# Fitting an antibody Fv to a DUF2442 domain

A site that mixes oily and charged side chains poses a chemical problem. A binder gains by shielding nonpolar surface from water, but pays for any charge that it buries without a partner. The site on this DUF2442 domain-containing protein from Hyphomicrobiales is such a mixture, spread over helices, loops and strands rich in acidic residues.

Target sequence: MTEIVAIQSAEPVIFGVLKIVWSDGFEGVVDLRPLIAKGEMFEFLRAAPARFATVQREPYGHKIFWLDDQGDEIDFGSSSLRQRAERQAGLLHLAS

Starting Fv, VH and VL: VH: EVQLVQSGAEVKKPGSSVKVSCKASGGTYSSFNVSWVRQAPGQGLEWMGAIITLFDTTNYAQKFQGRVTITADESTSTAYMELSSLRSEDTAVYYCARSNPTKSRKYYWGQGTLVTVSS VL: NFMLTQPHSVSESPGKTVTISCTRSSGNIGDGTVQWYQQRPGSAPTTVIYEDNKRPSGVPDRFSGSIDSSSNSASLTISGLKTEDEADYYCQSSDRRLNIYIFGGGTKLTVL

Folding the sequences together gives this model.
């Protein structure tokens, strides 16, 4: 989808999994668990899984983020999330 | 805080390839973002492409599609840019610009690598 | 792709204030964050502003960035100009649909 501009909403489903709605009306469930398991920057989420639900949307929808223990934003950009959502939706489509 | 060292200057013939490296020290995370940017003599900055190691993705400027390959090795904190089918207009200083996954738009710049393409 | 247009050159006296504009040709300036880079002669660029208005550690607070949606532009403002500020300045934004970066053409700042 080449017309994506902004994230409209990002809702936790389970730890490491978000439901995201974009400005073009696309909805996707995005599985971030492999990234959260791998990345050192996500240790604060692994150590305290309830913090996953504190995800925030940047006001213009450019990214989503969490604040770590030092107050730094740990983020995922809109286009990167969309590419992942589309790939994951394509895999589910093929499997069905 | 992050310090980048690029590989040394190169002189290349037309039609050959060059591979420039960019090694970081002082980084907090094994994952990183690197953009490659070049500057021809007397000209401005021109974005070539980028790698985001956490997402295992690369993106290239249309102008360089098919000629540029950007790779990374997280274990050595090193990114690479390879440009093939070199022409005289590829003579430029090639910079890496690196950011951490946090504050991903706060770039630290390497010292630049001069690549001269001449016969 | 869109273009980012900067003035070719600007000049001002030490102690004064200069503003360098960066105008986006299509789409909205607010669709991507804007970065500003300083490049002194013979040197690599350094980041002076990221994410529209944030300064890296070590960049003086006399450097500031802003966005103006009505003119579809970003601005770099340097107050209290010093001779060491003489450099080329580049704005940069991203096309978020294509996940690519766009640089402005650069502005040569002369401090007289």
């Amino acid at each position: 989808m080449t017309e994506i501009v902004a994230i409209q909403s990002a809702e936790p489903v389970i730890f490491g999994v978000l439901k995201i709605v974009w400005s073009d009306g696309f909805e996707g469930v995005v599985d971030l668990r492999p990234l959260i398991a791998k990345g050192e920057m996500f240790e604060f989420l692994r150590a305290a899984p309830a913090r996953f639900a504190t995800v925030q949307r940047e006001p213009y929808g450019h990214k989503i983020f969490w604040l770590d223990d030092q107050g730094d934003e740990i983020d995922f950009g809109s286009s990167s999330l969309r590419q992942r959502a589309e790939r994951q939706a394509g895999l589910l489509h093929l499997a069905s | 805080e992050v310090q980048l060292v690029q590989s040394g200057a190169e002189v290349k013939k037309p039609g050959s390839s060059v591979k420039v490296s960019c090694k970081a020290s002082g980084g907090t995370y094994s994952s990183f973002n690197v953009s490659w940017v070049r500057q021809a003599p007397g000209q401005g900055l021109e974005w070539m492409g980028a790698i985001i190691t956490l997402f295992d993705t690369t993106n290239y400027a249309q102008k360089f599609q098919g000629r540029v390959t950007i790779t990374a090795d997280e274990s050595t904190s090193t990114a690479y840019m390879e440009l093939s089918s070199l022409r005289s207009e590829d003579t430029a200083v090639y910079y890496c610009a690196r950011s951490n996954p946090t504050k991903s738009r706060k770039y630290y710049w390497g010292q630049g690598t001069l690549v001269t393409v001449s016969s | 792709n869109f273009m980012l247009t900067q003035p070719h050159s600007v000049s001002e006296s030490p102690g004064k204030t200069v503003t360098i504009s960066c105008t986006r040709s299509s789409g909205n300036i607010g669709d991507g964050t804007v970065q500003w880079y300083q490049q002194r002669p013979g040197s690599a660029p350094t980041t002076v502003i990221y994410e529209d208005n944030k300064r890296p550690s070590g960049v003086p607070d006399r450097f500031s960035g802003s966005i103006d949606s009505s003119s579809n532009s970003a601005s770099l403002t340097i107050s209290g100009l010093k001779t060491e500020d003489e450099a080329d300045y580049y704005c940069q934004s991203s096309d978020r649909r294509l996940n690519i970066y766009i640089f402005g053409g650069g502005t040569k700042l002369t401090v007289l």

Numbering runs sequentially along each chain and follows no antibody scheme. Binder residues always carry the prefix VH or VL, and all others belong to the target. Every structure and binding effect described here, however believable, is computed and has not been measured.

In the starting model, CDR-H1 lies against E40 and M41 of the target, CDR-H2 against L35, F76 and S80, and CDR-H3 against M41, D72 and I74. The VL loops meet H62, K63, S79 and the target's N-terminus. Each trial makes one edit to the running best and is ranked against it.

## CDR-L1 beside H62

Trial 1 makes the edit VL T33F, which is expected to enhance affinity. The threonine only grazes H62, whereas the phenylalanine rests against E58, H62 and K63. A broad ring can cover both a histidine and the carbon stems of charged side chains, which probably outweighs the loss of a backbone hydrogen bond from VL D31 to H62. This variant becomes the running best.

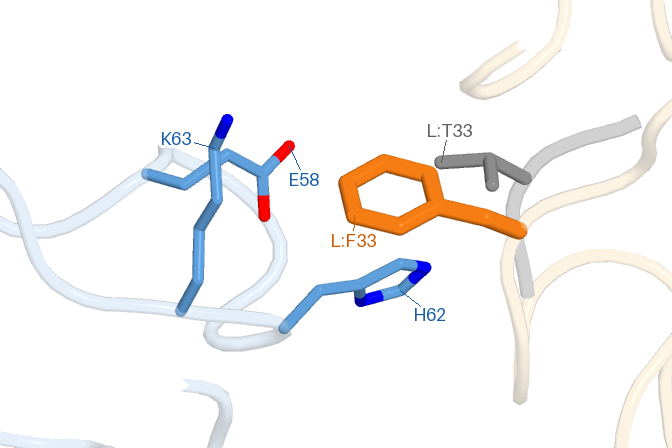
VL T33F beside E58, H62 and K63, with the old side chain in gray, the new one in orange and target residues in blue. Dashes in these pictures mark polar contacts in a single prediction; the text counts only contacts that most of the models share.

## The VH loops at M41 and the helices

In trial 2, VH P101L, the predicted effect is negative. The proline in CDR-H3 sits against M41, but leucine gives up that contact and merely brushes D75. Proline also restricts the backbone, so its removal may loosen the loop. The running best keeps it.

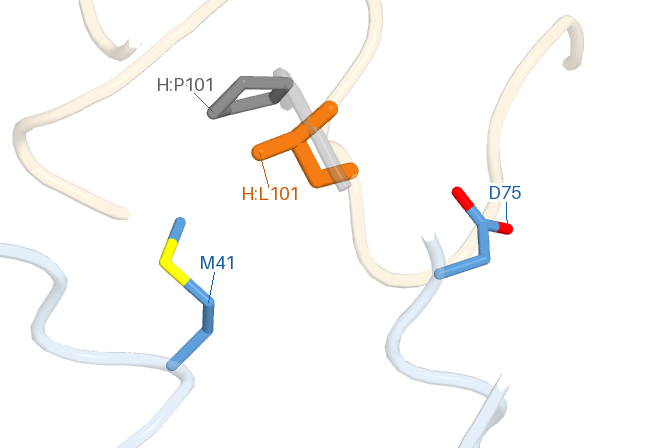
VH P101L, shown with target residues M41 and D75.

Trial 3 tests VH F55V, and the variant is inferior by the score. The CDR-H2 phenylalanine spans L35, F76, S80 and R84, of which valine reaches only S80. The pose shifts: VL R96 gains a contact with I4, but VH Y29 leaves E40 and M41, and VH S30 loses its backbone hydrogen bond to E40. The ring appears to help seat the whole Fv, and it stays.

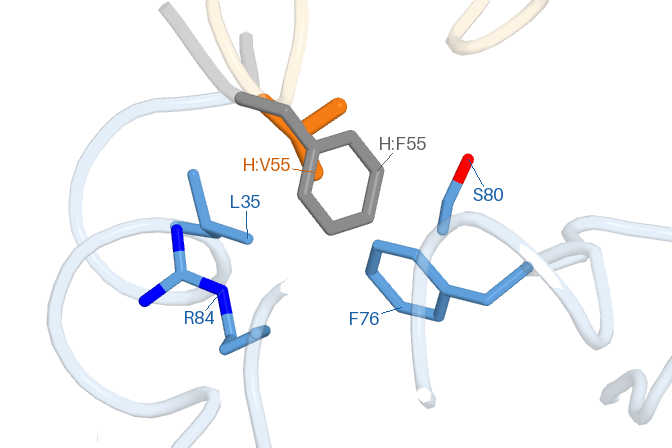
VH F55V among target residues L35, F76, S80 and R84.

VH F55I, in trial 4, is expected to reduce affinity greatly. The Fv cannot be placed reliably on the target, so there are no new contacts to read. Isoleucine and valine are both hydrophobic, but both branch close to the backbone and lack a flat ring. Together they suggest that this position depends on shape and reach as well as oiliness.

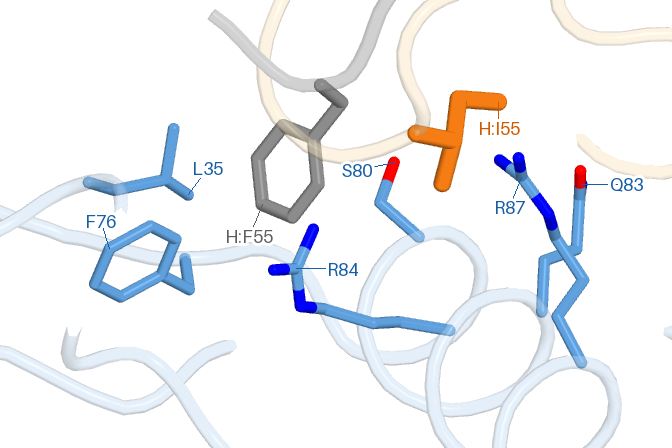
VH F55I, with target residues L35, F76, S80, Q83, R84 and R87.

## The polar patches at H62 and D72

With VL F33Q, trial 5 gives what is expected to be a weaker binder. Glutamine keeps the contact with H62 but not those with E58 and K63. Elsewhere, VH L54 parts from F42 and VL R96 loses a hydrogen bond to S78. Although these CDR-L1 neighbours are polar, a flexible amide seems to cover them less well than the phenyl ring, which is retained.

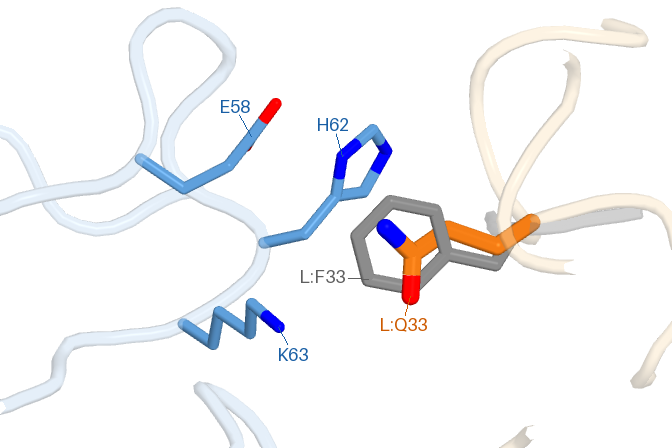
VL F33Q next to target residues E58, H62 and K63.

Trial 6, VH K103H, leaves predicted affinity about the same. The lysine lies along D72 and I74 and forms a salt bridge with D72. Histidine only skims D72, E73 and D75, but VH S104 gains a hydrogen bond to D75, which may offset the lost charge pair. Lysine remains in the running best.

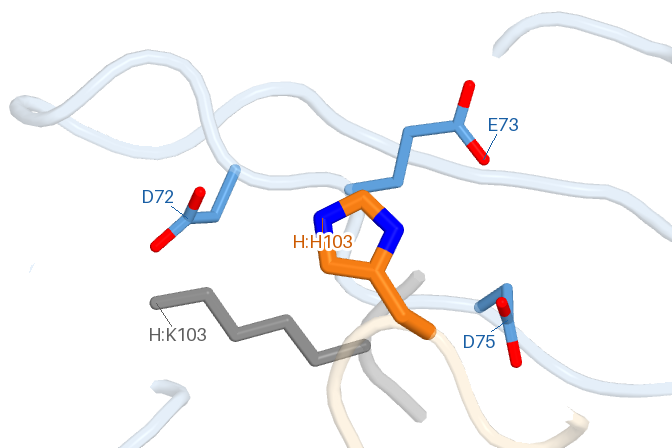
VH K103H near target residues D72, E73 and D75, with the old binder overlaid on the new pose.

## CDR-H1 and CDR-H3 around M41

The edit in trial 7 is VH Y29F, and its predicted effect is strongly negative. The tyrosine leans on E40 and M41, whereas the phenylalanine variant yields no trustworthy model of the complex. The two differ only by a hydroxyl, but no hydrogen bond to the target is assigned to that group, so the contacts do not explain so large a drop.

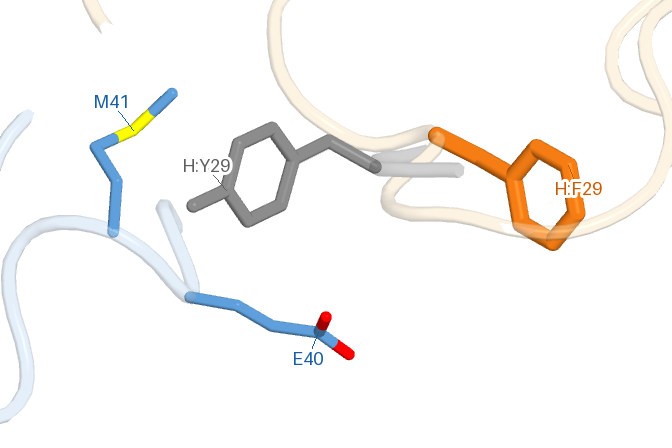
VH Y29F alongside target residues E40 and M41.

Trial 8 introduces VH T102F, which is expected to reduce affinity. The threonine nestles among F42, I74, D75 and F76, and its backbone hydrogen-bonds to that of D75. Phenylalanine preserves the bond and touches M41, F42 and F76, but leaves I74. Meanwhile VH L54 loses F42, and VH F55 loses F76 and S80. The larger ring probably takes surface that CDR-H2 already uses, and it is not kept.

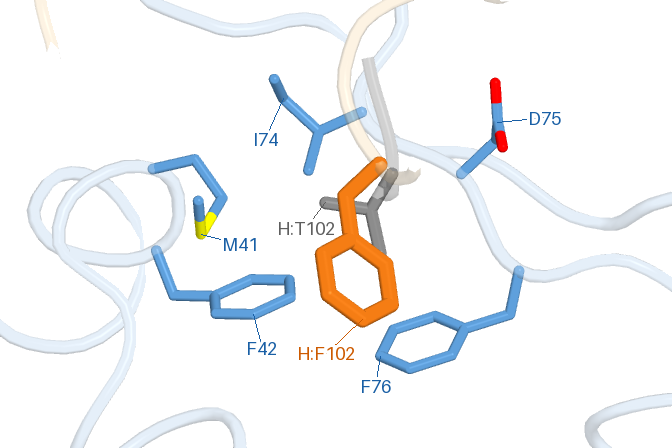
VH T102F amid target residues M41, F42, I74, D75 and F76.

VH P101M, the variant of trial 9, is inferior by the score. Like leucine, methionine loses the contact with M41, and it makes only glancing contact with E73 and D75. Two larger nonpolar residues thus fare alike, suggesting that the compact, rigid proline suits this part of the loop.

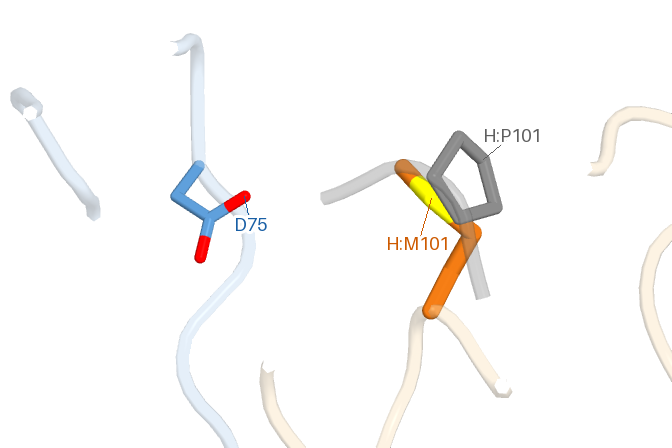
VH P101M near target residue D75, with the old binder overlaid on the new pose.

## CDR-L1 facing H62

For VL G32S in trial 10, the predicted effect is neutral. Glycine and serine both sit at the fringe of H62, and the added hydroxyl finds no partner on the target. The running best is unchanged.

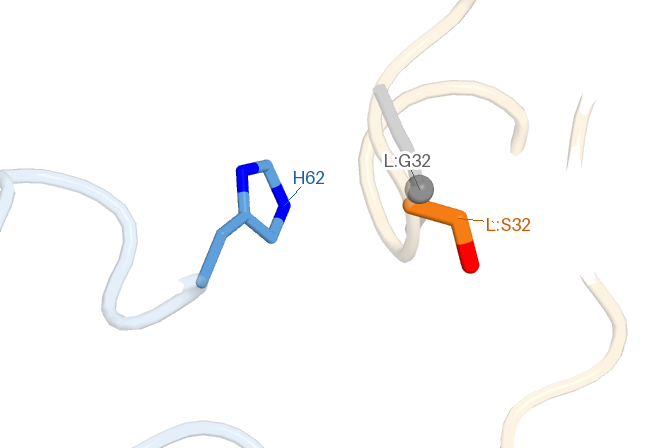
VL G32S and target residue H62.

Trial 11 makes VL F33H, and the result is expected to be a weaker binder. Where phenylalanine covers E58, H62 and K63, histidine scarcely reaches H62. The salt bridge from VL K54 to E73 and the contact of VH L54 with F42 disappear, although so does a close approach of like charges between VL E51 and E73. Since threonine, glutamine and histidine all rank below phenylalanine, a large nonpolar face probably counts for more than aromaticity alone.

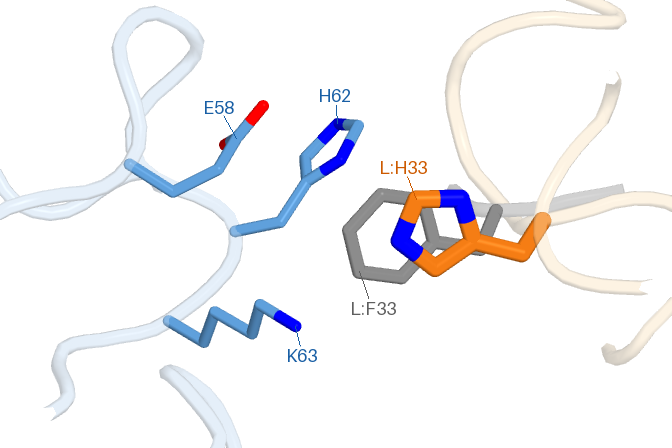
VL F33H, shown with target residues E58, H62 and K63.

## The threonines of CDR-H3 and CDR-H2

In trial 12, VH T102I has a negative predicted effect. Isoleucine touches M41 and I74 but loses F42, F76 and the backbone hydrogen bond with D75. The framework salt bridge from VH E74 to K38 also breaks. Both replacements at this position are bulkier and less polar than threonine, so either its small size or its hydroxyl could matter. Threonine stays.

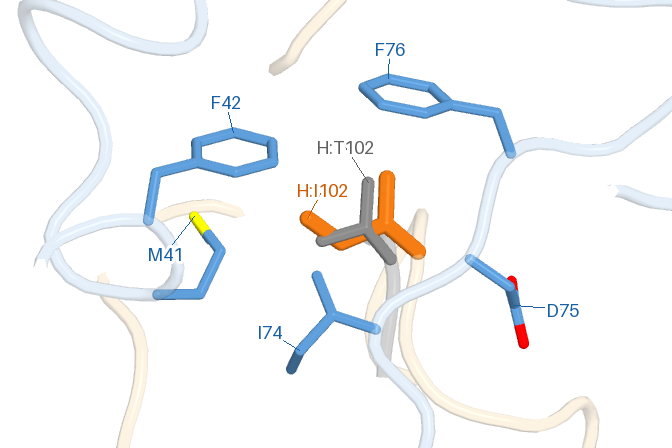
VH T102I among target residues M41, F42, I74, D75 and F76.

Trial 13, VH T53Q, is far inferior by the score. The threonine makes only marginal contact with K38, yet with glutamine no dependable binding arrangement emerges. The contacts do not account for this. One possibility is that threonine supports the shape of the loop carrying VH L54 and VH F55.

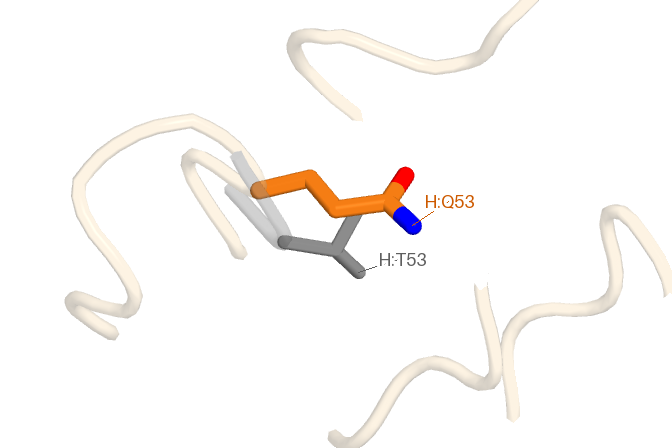
VH T53Q, with no target residue near enough to be drawn.

## The Y60 loop and the acidic strand

VL G30R, in trial 14, is expected to enhance affinity greatly. Glycine offers only a backbone hydrogen bond to H62, while arginine keeps that bond and lays its side chain against Y60. Its long stem and flat, charged tip suit an aromatic ring, which plausibly explains the gain. Elsewhere, VH R105 settles against D72 in a salt bridge, which may also help, and VL R96 loses its hydrogen bond to S78. The edit joins VL T33F in the running best.

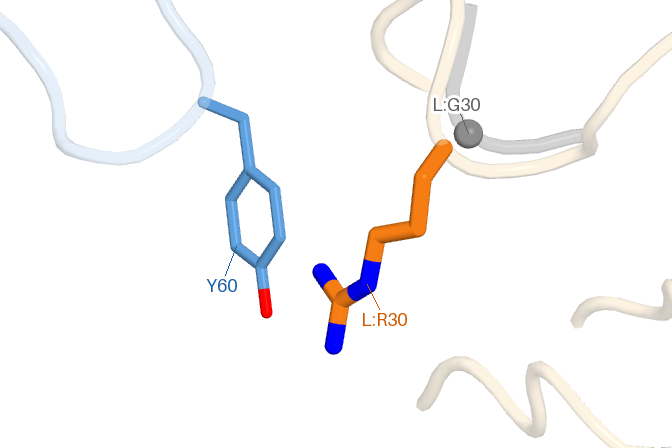
VL G30R beside target residue Y60.

Trial 15 tests VH R105K, which is about level by the score. Lysine reproduces both the contact and the salt bridge that arginine makes with D72, so either positive group appears to serve. Arginine is carried forward.

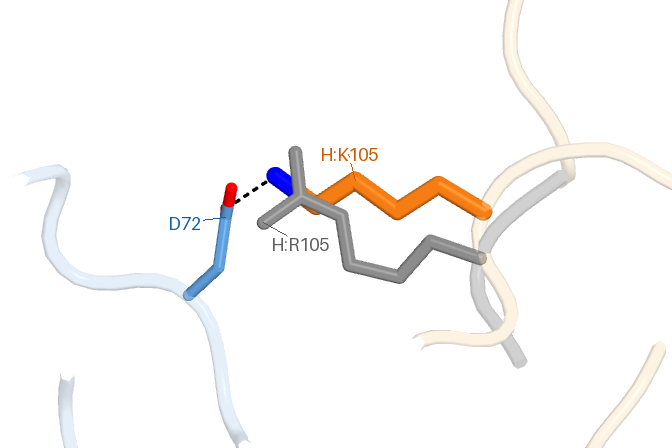
VH R105K next to target residue D72.

Trial 16 applies VL F33Q with VL R30 now present, and the predicted effect is again negative. Glutamine holds H62 but lets go of E58 and K63. In CDR-H3, VH T102 trades F76 for I74, while VH K103 loses I74 and a salt bridge with D68. The preference for phenylalanine therefore holds in both backgrounds, and the running best stands.

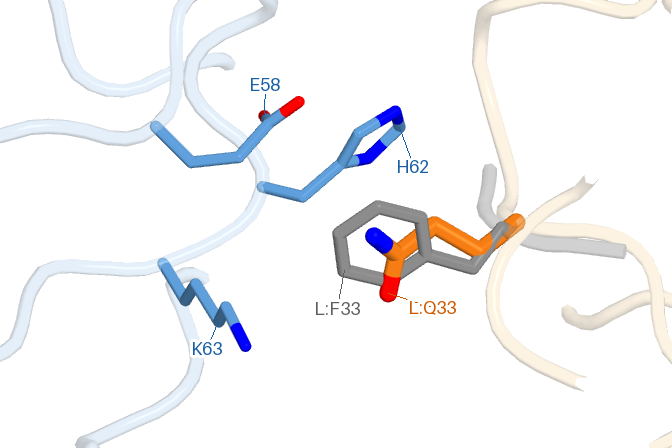
VL F33Q alongside target residues E58, H62 and K63.

## CDR-H2 along the S80 helix

With VH T57L, the variant of trial 17 is expected to be a stronger binder. Threonine hardly reaches Q83, whereas leucine lies against both S80 and Q83, about a helical turn apart. Around it, VH F55 gains L81, the backbone of VH D56 hydrogen-bonds to R87, and VL N99 meets Q83, although VH R105 no longer lies snugly against D72. The longer nonpolar side chain seems to settle the loop onto the helix, and this variant becomes the running best.

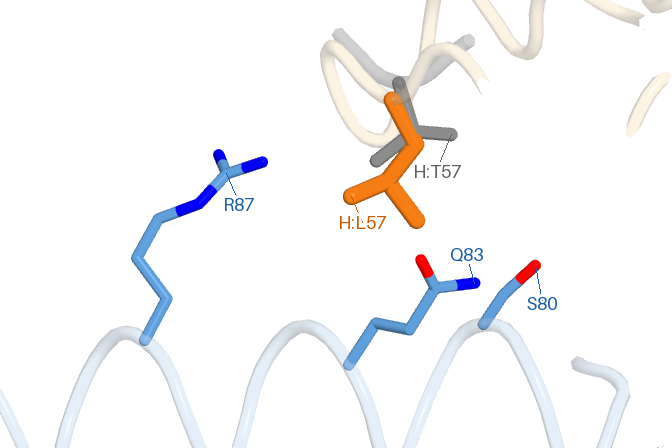
VH T57L, shown with target residues S80, Q83 and R87.

## The whole interface

The best design overall carries VL T33F, VL G30R and VH T57L. It is far superior to the start by the score, and its interface is predicted with confidence.

Final Fv, VH and VL: VH: EVQLVQSGAEVKKPGSSVKVSCKASGGTYSSFNVSWVRQAPGQGLEWMGAIITLFDLTNYAQKFQGRVTITADESTSTAYMELSSLRSEDTAVYYCARSNPTKSRKYYWGQGTLVTVSS VL: NFMLTQPHSVSESPGKTVTISCTRSSGNIRDGFVQWYQQRPGSAPTTVIYEDNKRPSGVPDRFSGSIDSSSNSASLTISGLKTEDEADYYCQSSDRRLNIYIFGGGTKLTVL

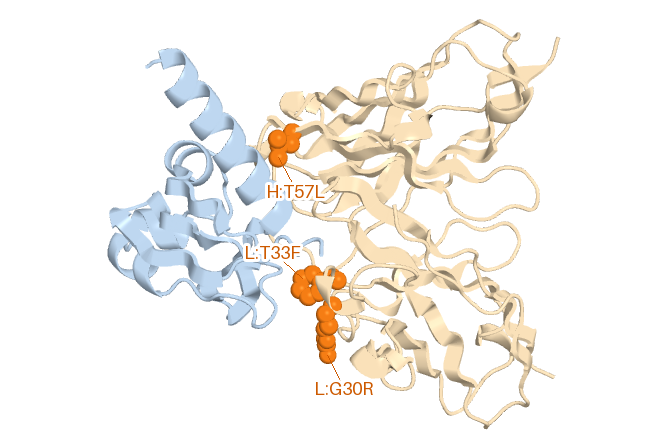
The whole final complex, with the target in pale blue, the binder in pale orange and the side chains that differ from the start as orange spheres.

On the target's helices, the predictions favor a phenyl ring at VH 55, reaching L35, F76, S80, L81 and R84, with leucine at VH 57 alongside. Around M41 and the D75 strand, they favor tyrosine at VH 29, proline at VH 101 and the small threonine at VH 102. From E58 to K63, they favor side chains that cover surface: arginine at VL 30 against Y60, and phenylalanine at VL 33 against H62 and its charged neighbours. There is more latitude near D72, where VH 105 accepts arginine or lysine and VH 103 lysine or histidine, and at VL 32, which accepts glycine or serine.

The predictions argue against smaller polar residues at VL 33, bulkier nonpolar ones at VH 101 and VH 102, and valine or isoleucine at VH 55. They also favor leaving VH Y29 and VH T53 alone, since even a conservative edit, or one at a residue that hardly meets the target, can carry a large predicted cost.